# Reshaping a nanobody against ComFB

The target is the late competence development protein ComFB, from Bacillota: MIRNYIELTVEETVDDVIQKYKEKNPNTCTCARCRLDTMAIALNNLPTRYVVTNEGEIYTKVAMDLVGGRAQIVAAILNAIKIVQSNPRH

The starting binder is a 120-residue nanobody: QVQLVESGGGMVQPGGSLRLSCAASGFTFSDANMSWVRRAPGKGPEWVSSITTEGNFDLYADSVKGRFTISRDNAKNTLYLQMNSLKPEDTALYYCAKDRYTESGISSDWGQGTQVTVSS

Structure prediction before any mutation:
Amino acid sequence: MIRNYIELTVEETVDDVIQKYKEKNPNTCTCARCRLDTMAIALNNLPTRYVVTNEGEIYTKVAMDLVGGRAQIVAAILNAIKIVQSNPRH
Amino acid sequence: QVQLVESGGGMVQPGGSLRLSCAASGFTFSDANMSWVRRAPGKGPEWVSSITTEGNFDLYADSVKGRFTISRDNAKNTLYLQMNSLKPEDTALYYCAKDRYTESGISSDWGQGTQVTVSS
Repeated sequence: MIRNYIELTVEETVDDVIQKYKEKNPNTCTCARCRLDTMAIALNNLPTRYVVTNEGEIYTKVAMDLVGGRAQIVAAILNAIKIVQSNPRH
Repeated sequence: QVQLVESGGGMVQPGGSLRLSCAASGFTFSDANMSWVRRAPGKGPEWVSSITTEGNFDLYADSVKGRFTISRDNAKNTLYLQMNSLKPEDTALYYCAKDRYTESGISSDWGQGTQVTVSS
């Protein structure tokens, strides 16, 4: 199975980034729409990274290159939160 | 030409503390987001923590939240990991990682690692 590591990592990480951001920005909206908008903006500003996984096996962290690049994904999510919170759709 | 040199590992008892350092050279440290990654014996790599370029946003894996603190000193080109309340499951080789762009997307550069061993 071919999976986009970036998409899997953003889905795994976005809630933690939003919660950390809210600690310093109490008015942060955490609704499902804002969450999905945040993910979409982050993903559209990140390159893809396709990996091959075994059938039935979930996302893995087997390569140091993939795992070590996580900080860039966090930064993209953070920038996306700032955009969404400046222009909420609700 | 990117160089990352981790240090500060060692043997400690459960509940102990260690402070890891990563000396960086060969790139503009202040322009790079940085991470700590660890590899336990017989396991694949595990993300531990990340910090943004300015050091004003940090994030942690659930397994280390509340116990570990990532920080950076951009004037000294150094990344740090303060590890408190250490557990045997924290035993691993700890790597400092710099993100890197390649033709295949997001990747990273990393050093040789520093060994942390937590046992009684």

The site is mostly helical. Target residues M64 and V67 meet the nanobody's framework, while the glycines G68 and G69 and nearby Q72 lie under its CDR3 loop. CDR2 covers a hydrophobic target patch of V17, Y21, V74 and L78, edged by D16 and K20. Numbering is sequential along each chain, with no antibody scheme.

All structures and binding outcomes here are computed, and none has been tested experimentally. Each trial makes substitutions in the parent, the best design so far.

## 1. D99I, G105D and I106M

Binder D99 rests on target Q72, G105 grazes target P47, and I106 nestles among target I6, P47, G69, Q72 and I73. How does this variant bind compared with the parent?

Prediction: Far more weakly.

No reliable binding arrangement emerges, so the contacts cannot say which substitution is responsible.

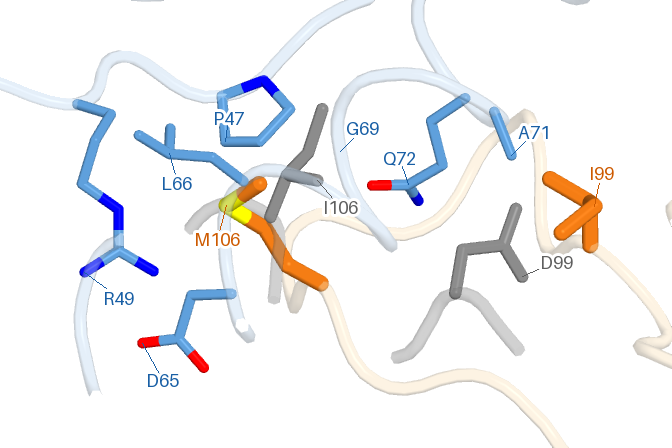
I106M and D99I near target P47, G69 and Q72, with old side chains gray, new ones orange and target residues blue. These views use one predicted model apiece and draw its polar contacts as dashes; the description keeps to bonds found in a majority of the models.

## 2. R100H, I106L and S108Y

Alongside I106, binder R100 brushes target D65, and S108 hydrogen-bonds to the target backbone at M64 and D65. Do these substitutions compromise recognition?

Prediction: Yes, recognition suffers.

Leucine misses target I6, and tyrosine loses the bonds to D65. A bulky ring may fit poorly so close to the target backbone.

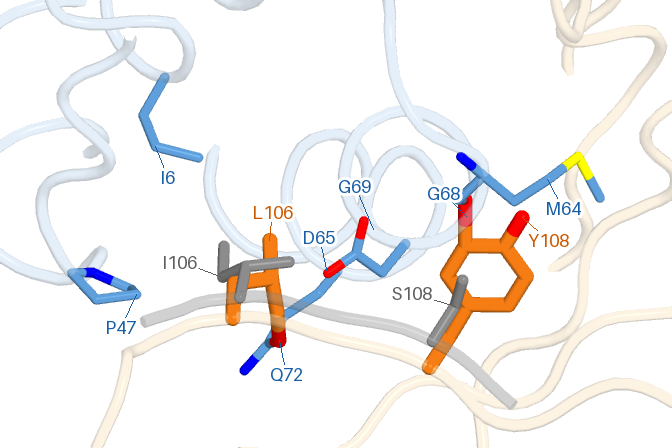
I106L and S108Y near target I6, M64 and D65.

## 3. M34L and S104E

Binder M34 only skims target A71, as S104 does target T48 and R49. True or false: the variant no longer binds as well as the parent?

Prediction: False; it binds about as well.

Both new side chains remain peripheral, which probably explains the tolerance. The parent stays.

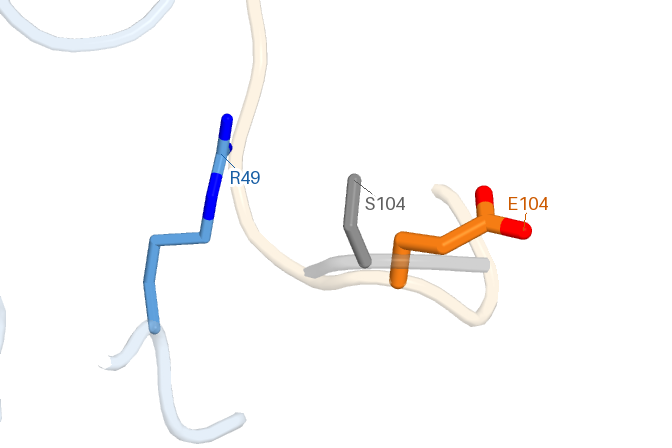
S104E beside target R49.

## 4. F57M, S104D and S108H

Binder F57 covers target V17, K20, Y21, V74 and L78; S104 is peripheral, and S108 bonds to the target backbone. Is the effect on affinity enhancing, neutral or detrimental?

Prediction: Detrimental.

Methionine misses target V74, aspartate finds no steady partner, and histidine loses the backbone-to-backbone bond with target D65. Poorer coverage and looser backbone pairing may both contribute.

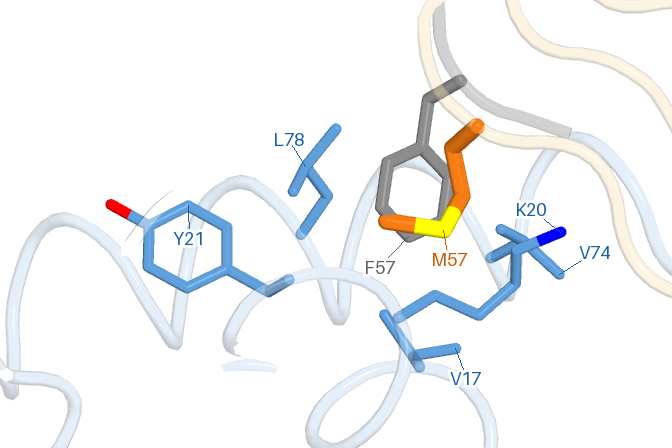
F57M against target V17, Y21, V74 and L78.

## 5. F57D, L59I and I106L

Binder F57 and I106 occupy separate hydrophobic patches, while L59 leans on target D16 and V17. Is this variant worse at binding?

Prediction: Yes, far worse.

The complex has no dependable model. Placing aspartate's charge on a greasy surface is a plausible cause.

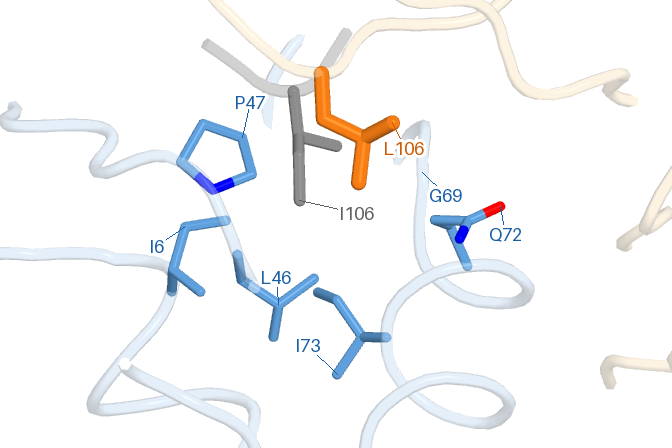
I106L near target I6, P47 and I73.

## 6. L59M and Y101E

Binder L59 meets target D16 and V17, and Y101 lies against target Q72. Would this pair be a gain or a loss for binding?

Prediction: A loss.

Methionine additionally reaches target K20 and V74, but glutamate holds no steady contact. Losing the contact at binder position 101 may outweigh that extra reach.

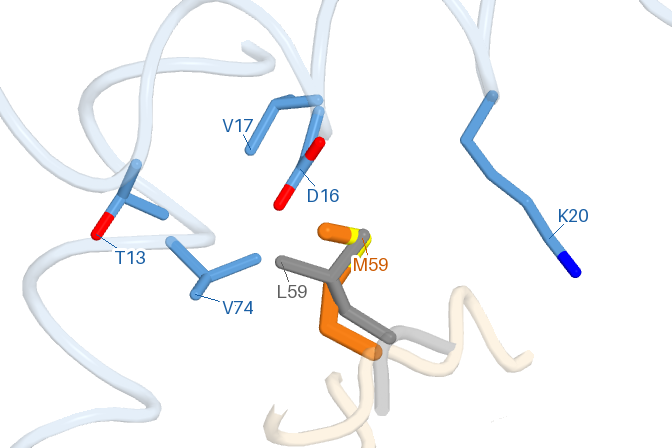
L59M near target D16, V17, K20 and V74.

## 7. N56Q and I106N

Binder N56 grazes target K24, while I106 sits among target I6, P47 and I73. How does binding compare with the parent's?

Prediction: It is weaker.

Glutamine's backbone bonds to target K24, but asparagine keeps only target G69. A polar amide probably suits these largely nonpolar surroundings poorly.

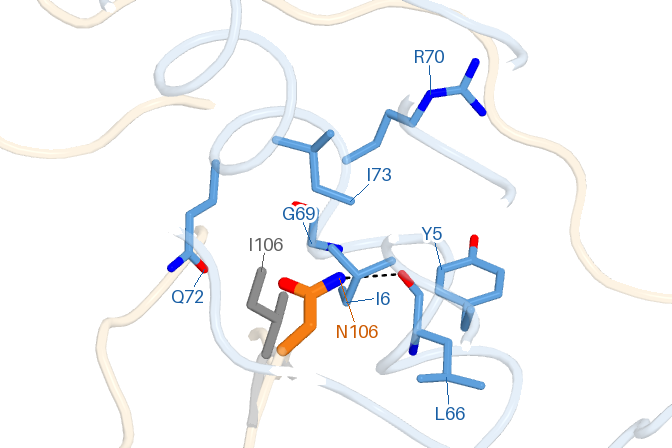
I106N near target I6, G69 and I73.

## 8. N33L, N56T and L59M

Binder N33 touches target A71, N56 skims target K24, and L59 meets target D16 and V17. Is recognition compromised?

Prediction: Yes, it is.

Leucine adds target Q72 and A75, and methionine again extends its reach. However, binder A97 loses target G68 and I106 loses target I73, suggesting a cost to how CDR3 sits.

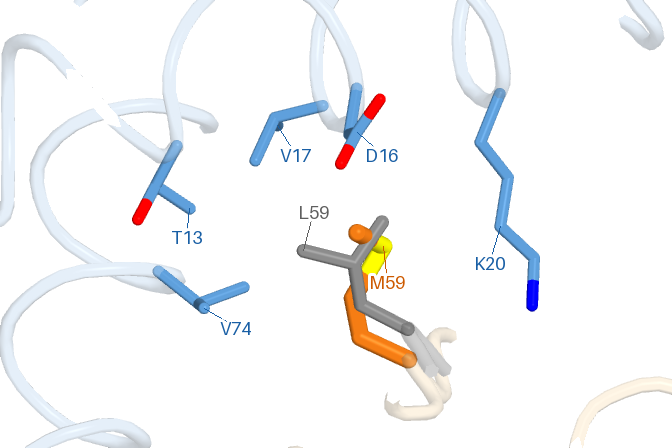
L59M beside target V17, K20 and V74.

## 9. N56D, F57S and S108G

Binder N56 lies near target K24, F57 covers the adjoining hydrophobic patch, and S108 bonds to target M64 and D65. True or false: binding falls below the parent's?

Prediction: True, far below.

No convincing complex forms. Exchanging a broad aromatic ring for serine may leave the patch uncovered.

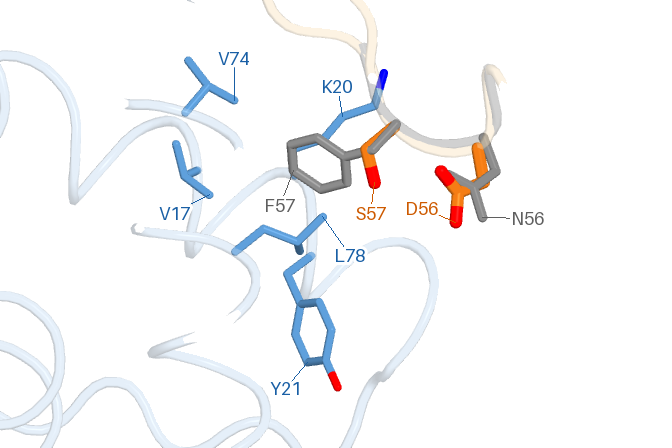
F57S and N56D laid onto the earlier pose, near target K20, Y21 and L78.

## 10. F57Y, D58H and I106Y

Binder D58 forms a salt bridge with target K20, while F57 and I106 supply hydrophobic contacts. Do these substitutions enhance affinity, preserve it or reduce it?

Prediction: They reduce it sharply.

The salt bridge disappears. Binder Y57 trades target V17 and V74 for K24, and Y106 misses target I73. Lost charge pairing and poorly fitting tyrosines probably add up.

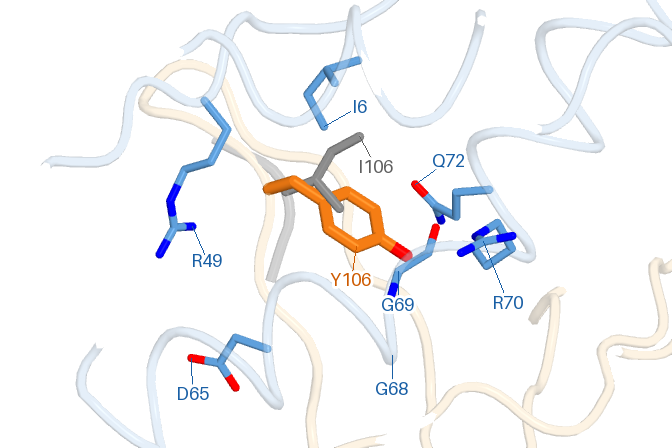
I106Y near target I6, G69 and Q72.

## 11. S35A and L59I

Binder S35 lightly touches target G68, R70 and A71, and L59 rests on target D16 and V17. Does the variant bind worse?

Prediction: Yes, worse.

Isoleucine adds target V74, but binder V37 loses target M64 and P45 loses target V67. Even conservative substitutions may disturb the framework's fit.

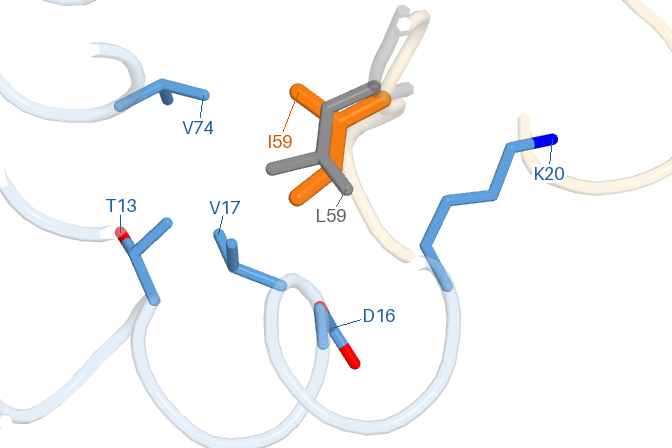
L59I near target D16, V17 and V74.

## 12. T52A and L59I

Binder T52 just reaches target L78, and L59 again starts against target D16 and V17. Is this a gain or a loss for binding?

Prediction: A large loss.

There is no trustworthy pose to explain it. Since trial 11 shares L59I, removing threonine may matter more than its faint contact suggests.

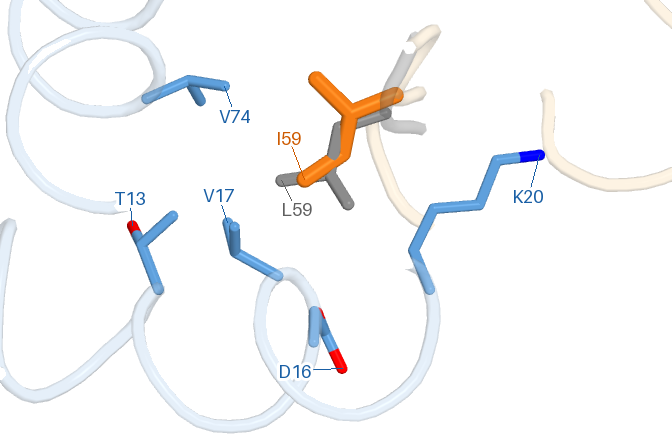
L59I beside target D16, V17 and K20.

## 13. A97K and Y101A

Binder A97 sits against target G68, and Y101 against target Q72. How does this variant bind relative to the parent?

Prediction: Much more weakly.

The binder finds no reliable placement. A long, charged lysine may not fit where alanine approaches the target helix.

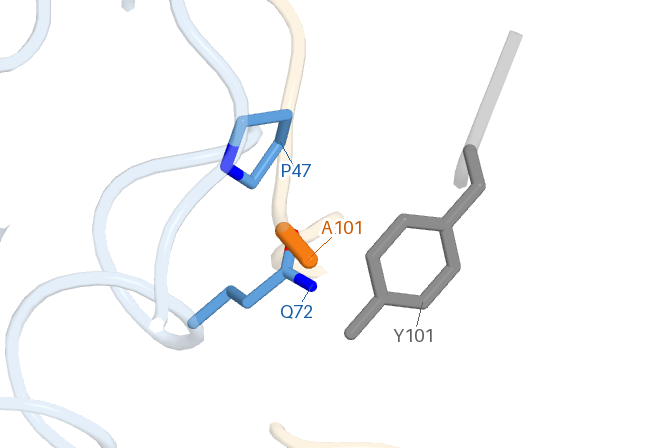
Y101A laid onto the earlier pose, near target P47 and Q72.

## 14. M34F, E103R and I106V

Binder M34 skims target A71, E103 has no steady partner, and I106 fills the patch around target I6 and I73. Do these substitutions compromise recognition?

Prediction: No, recognition improves.

Phenylalanine, arginine and valine only graze target A71, R49 and D65, respectively. Elsewhere, binder S50 bonds to the backbone of target A71 and R100 settles on target G68 and G69, although S108 loses a bond to target D65. The benefit may come from rearrangement, with no single substitution isolated. All three carry forward into the new parent.

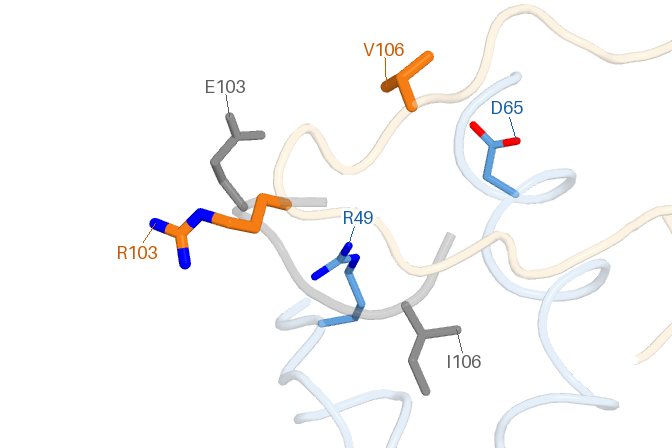
I106V and E103R near target R49 and D65, with the old binder laid onto the new pose.

## 15. N33P, F57H and G105R

Binder N33 touches target A71, F57 covers its hydrophobic patch, and G105 brushes target R49. True or false: this variant binds less well than the new parent?

Prediction: True, much less well.

No credible arrangement emerges. Histidine may be too polar for the patch, and proline could distort CDR1.

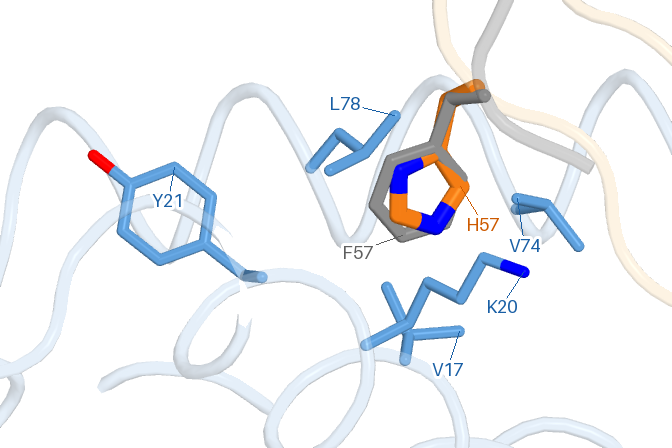
F57H against target V17, Y21, V74 and L78.

## 16. S50F, T52L and G105E

Binder S50 bonds to the backbone of target A71, T52 contacts target A75, and G105 grazes target R49. Is the effect on affinity enhancing, neutral or detrimental?

Prediction: Detrimental.

Phenylalanine and leucine both reach target A71 and V74, but the pose shifts. Hydrogen bonds from binder positions 35 and 50 vanish, and F57 loses target V74. The added bulk appears to displace useful contacts.

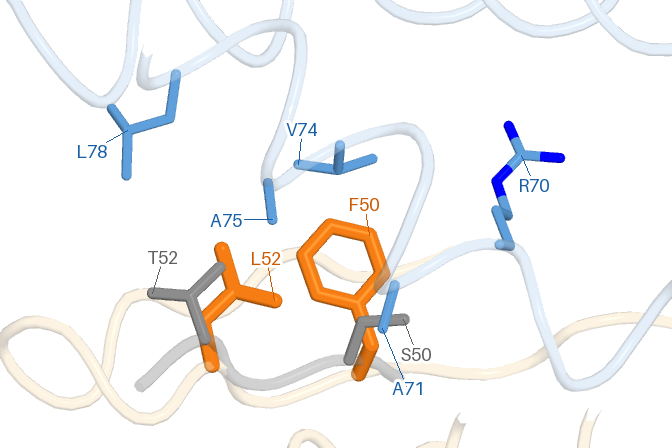
T52L and S50F near target A71, V74 and A75.

## 17. Y101N and S108A

In this parent, binder Y101 spreads across target I6, P47, R49, L66, G69, Q72 and I73, while S108 has no steady contact. Is the variant worse at binding?

Prediction: No, it is better.

Asparagine keeps only a backbone hydrogen bond to target Q72, and alanine tucks against target G68. Binder D99 gains target G69 and a bond to Q72's backbone, and W47 gains target V67, though S50 loses its hydrogen bond. Together, the smaller side chains may let CDR3 settle better. Both carry forward.

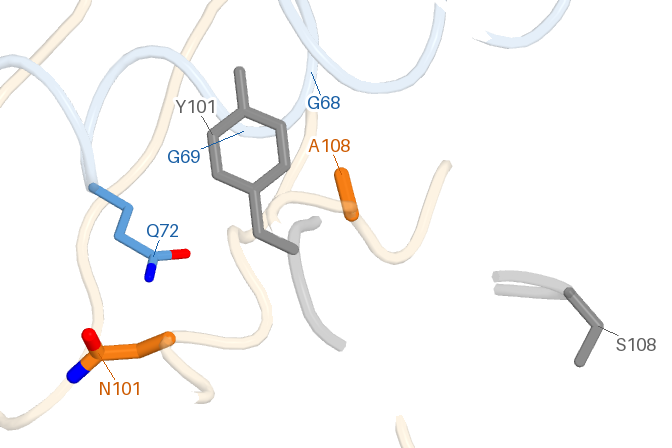
Y101N and S108A near target G68, G69 and Q72, with the old binder laid onto the new pose.

## 18. N33D and G105T

Binder N33 rests on target A71, and G105 skims target P47 and Q72. Would binding gain or lose?

Prediction: It loses heavily.

Aspartate keeps target A71 and threonine bonds to target R49, but binder P45 and W47 lose target V67, and V106 loses target I73. A partly buried charge or a stiffer loop could be responsible.

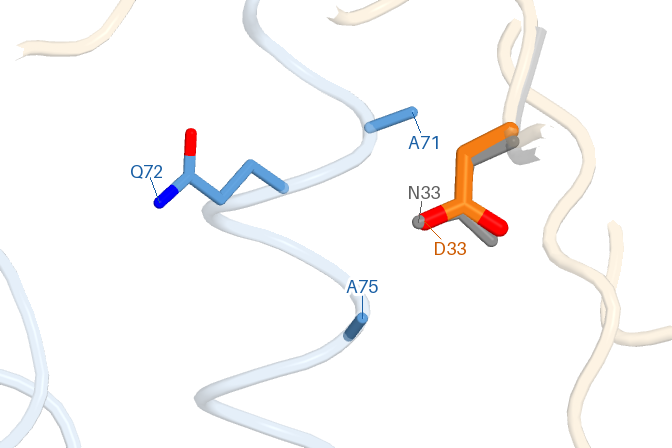
N33D near target A71, Q72 and A75.

## What ComFB wants from a binder

The best design carries M34F, Y101N, E103R, I106V and S108A, and is predicted to bind far better than the start: QVQLVESGGGMVQPGGSLRLSCAASGFTFSDANFSWVRRAPGKGPEWVSSITTEGNFDLYADSVKGRFTISRDNAKNTLYLQMNSLKPEDTALYYCAKDRNTRSGVSADWGQGTQVTVSS

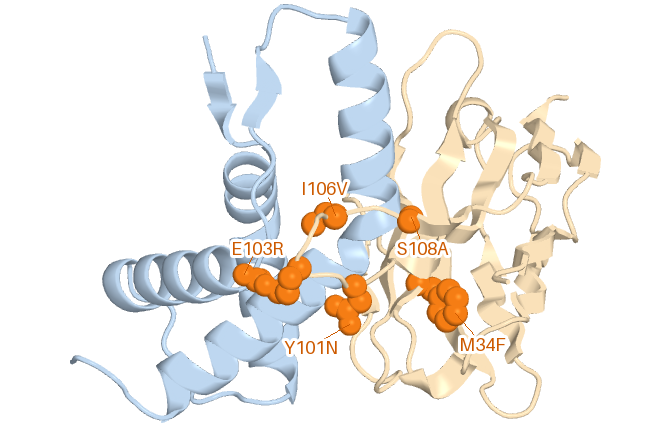
The final complex, with the target pale blue, the binder pale orange and substituted side chains as orange spheres.

In CDR2, the predictions favor phenylalanine at 57 and leucine at 59 over the patch around target V17 and V74. Every trial replacing either fares worse, though always with other substitutions present. Around them, binder E54, D58 and K65 form salt bridges with target K82, K20 and D16, respectively. Nonpolar framework residues V37, P45, W47 and W110 cover the region around target M64 and V67.

In CDR3, the favored design places alanines at 97 and 108 against target G68, and a compact hydrophobic V106 among target I6, P47, G69 and I73. Binder D99, N101 and T102 make hydrogen bonds with target Q72 that involve backbone atoms, while R103 reaches the backbone of target N45.

The predictions argue against polar replacements at binder position 57, bulk at 50, 97 or 108, and giving up the salt bridge to target K20. They favor a good fit across the whole interface over extra contacts at any one position.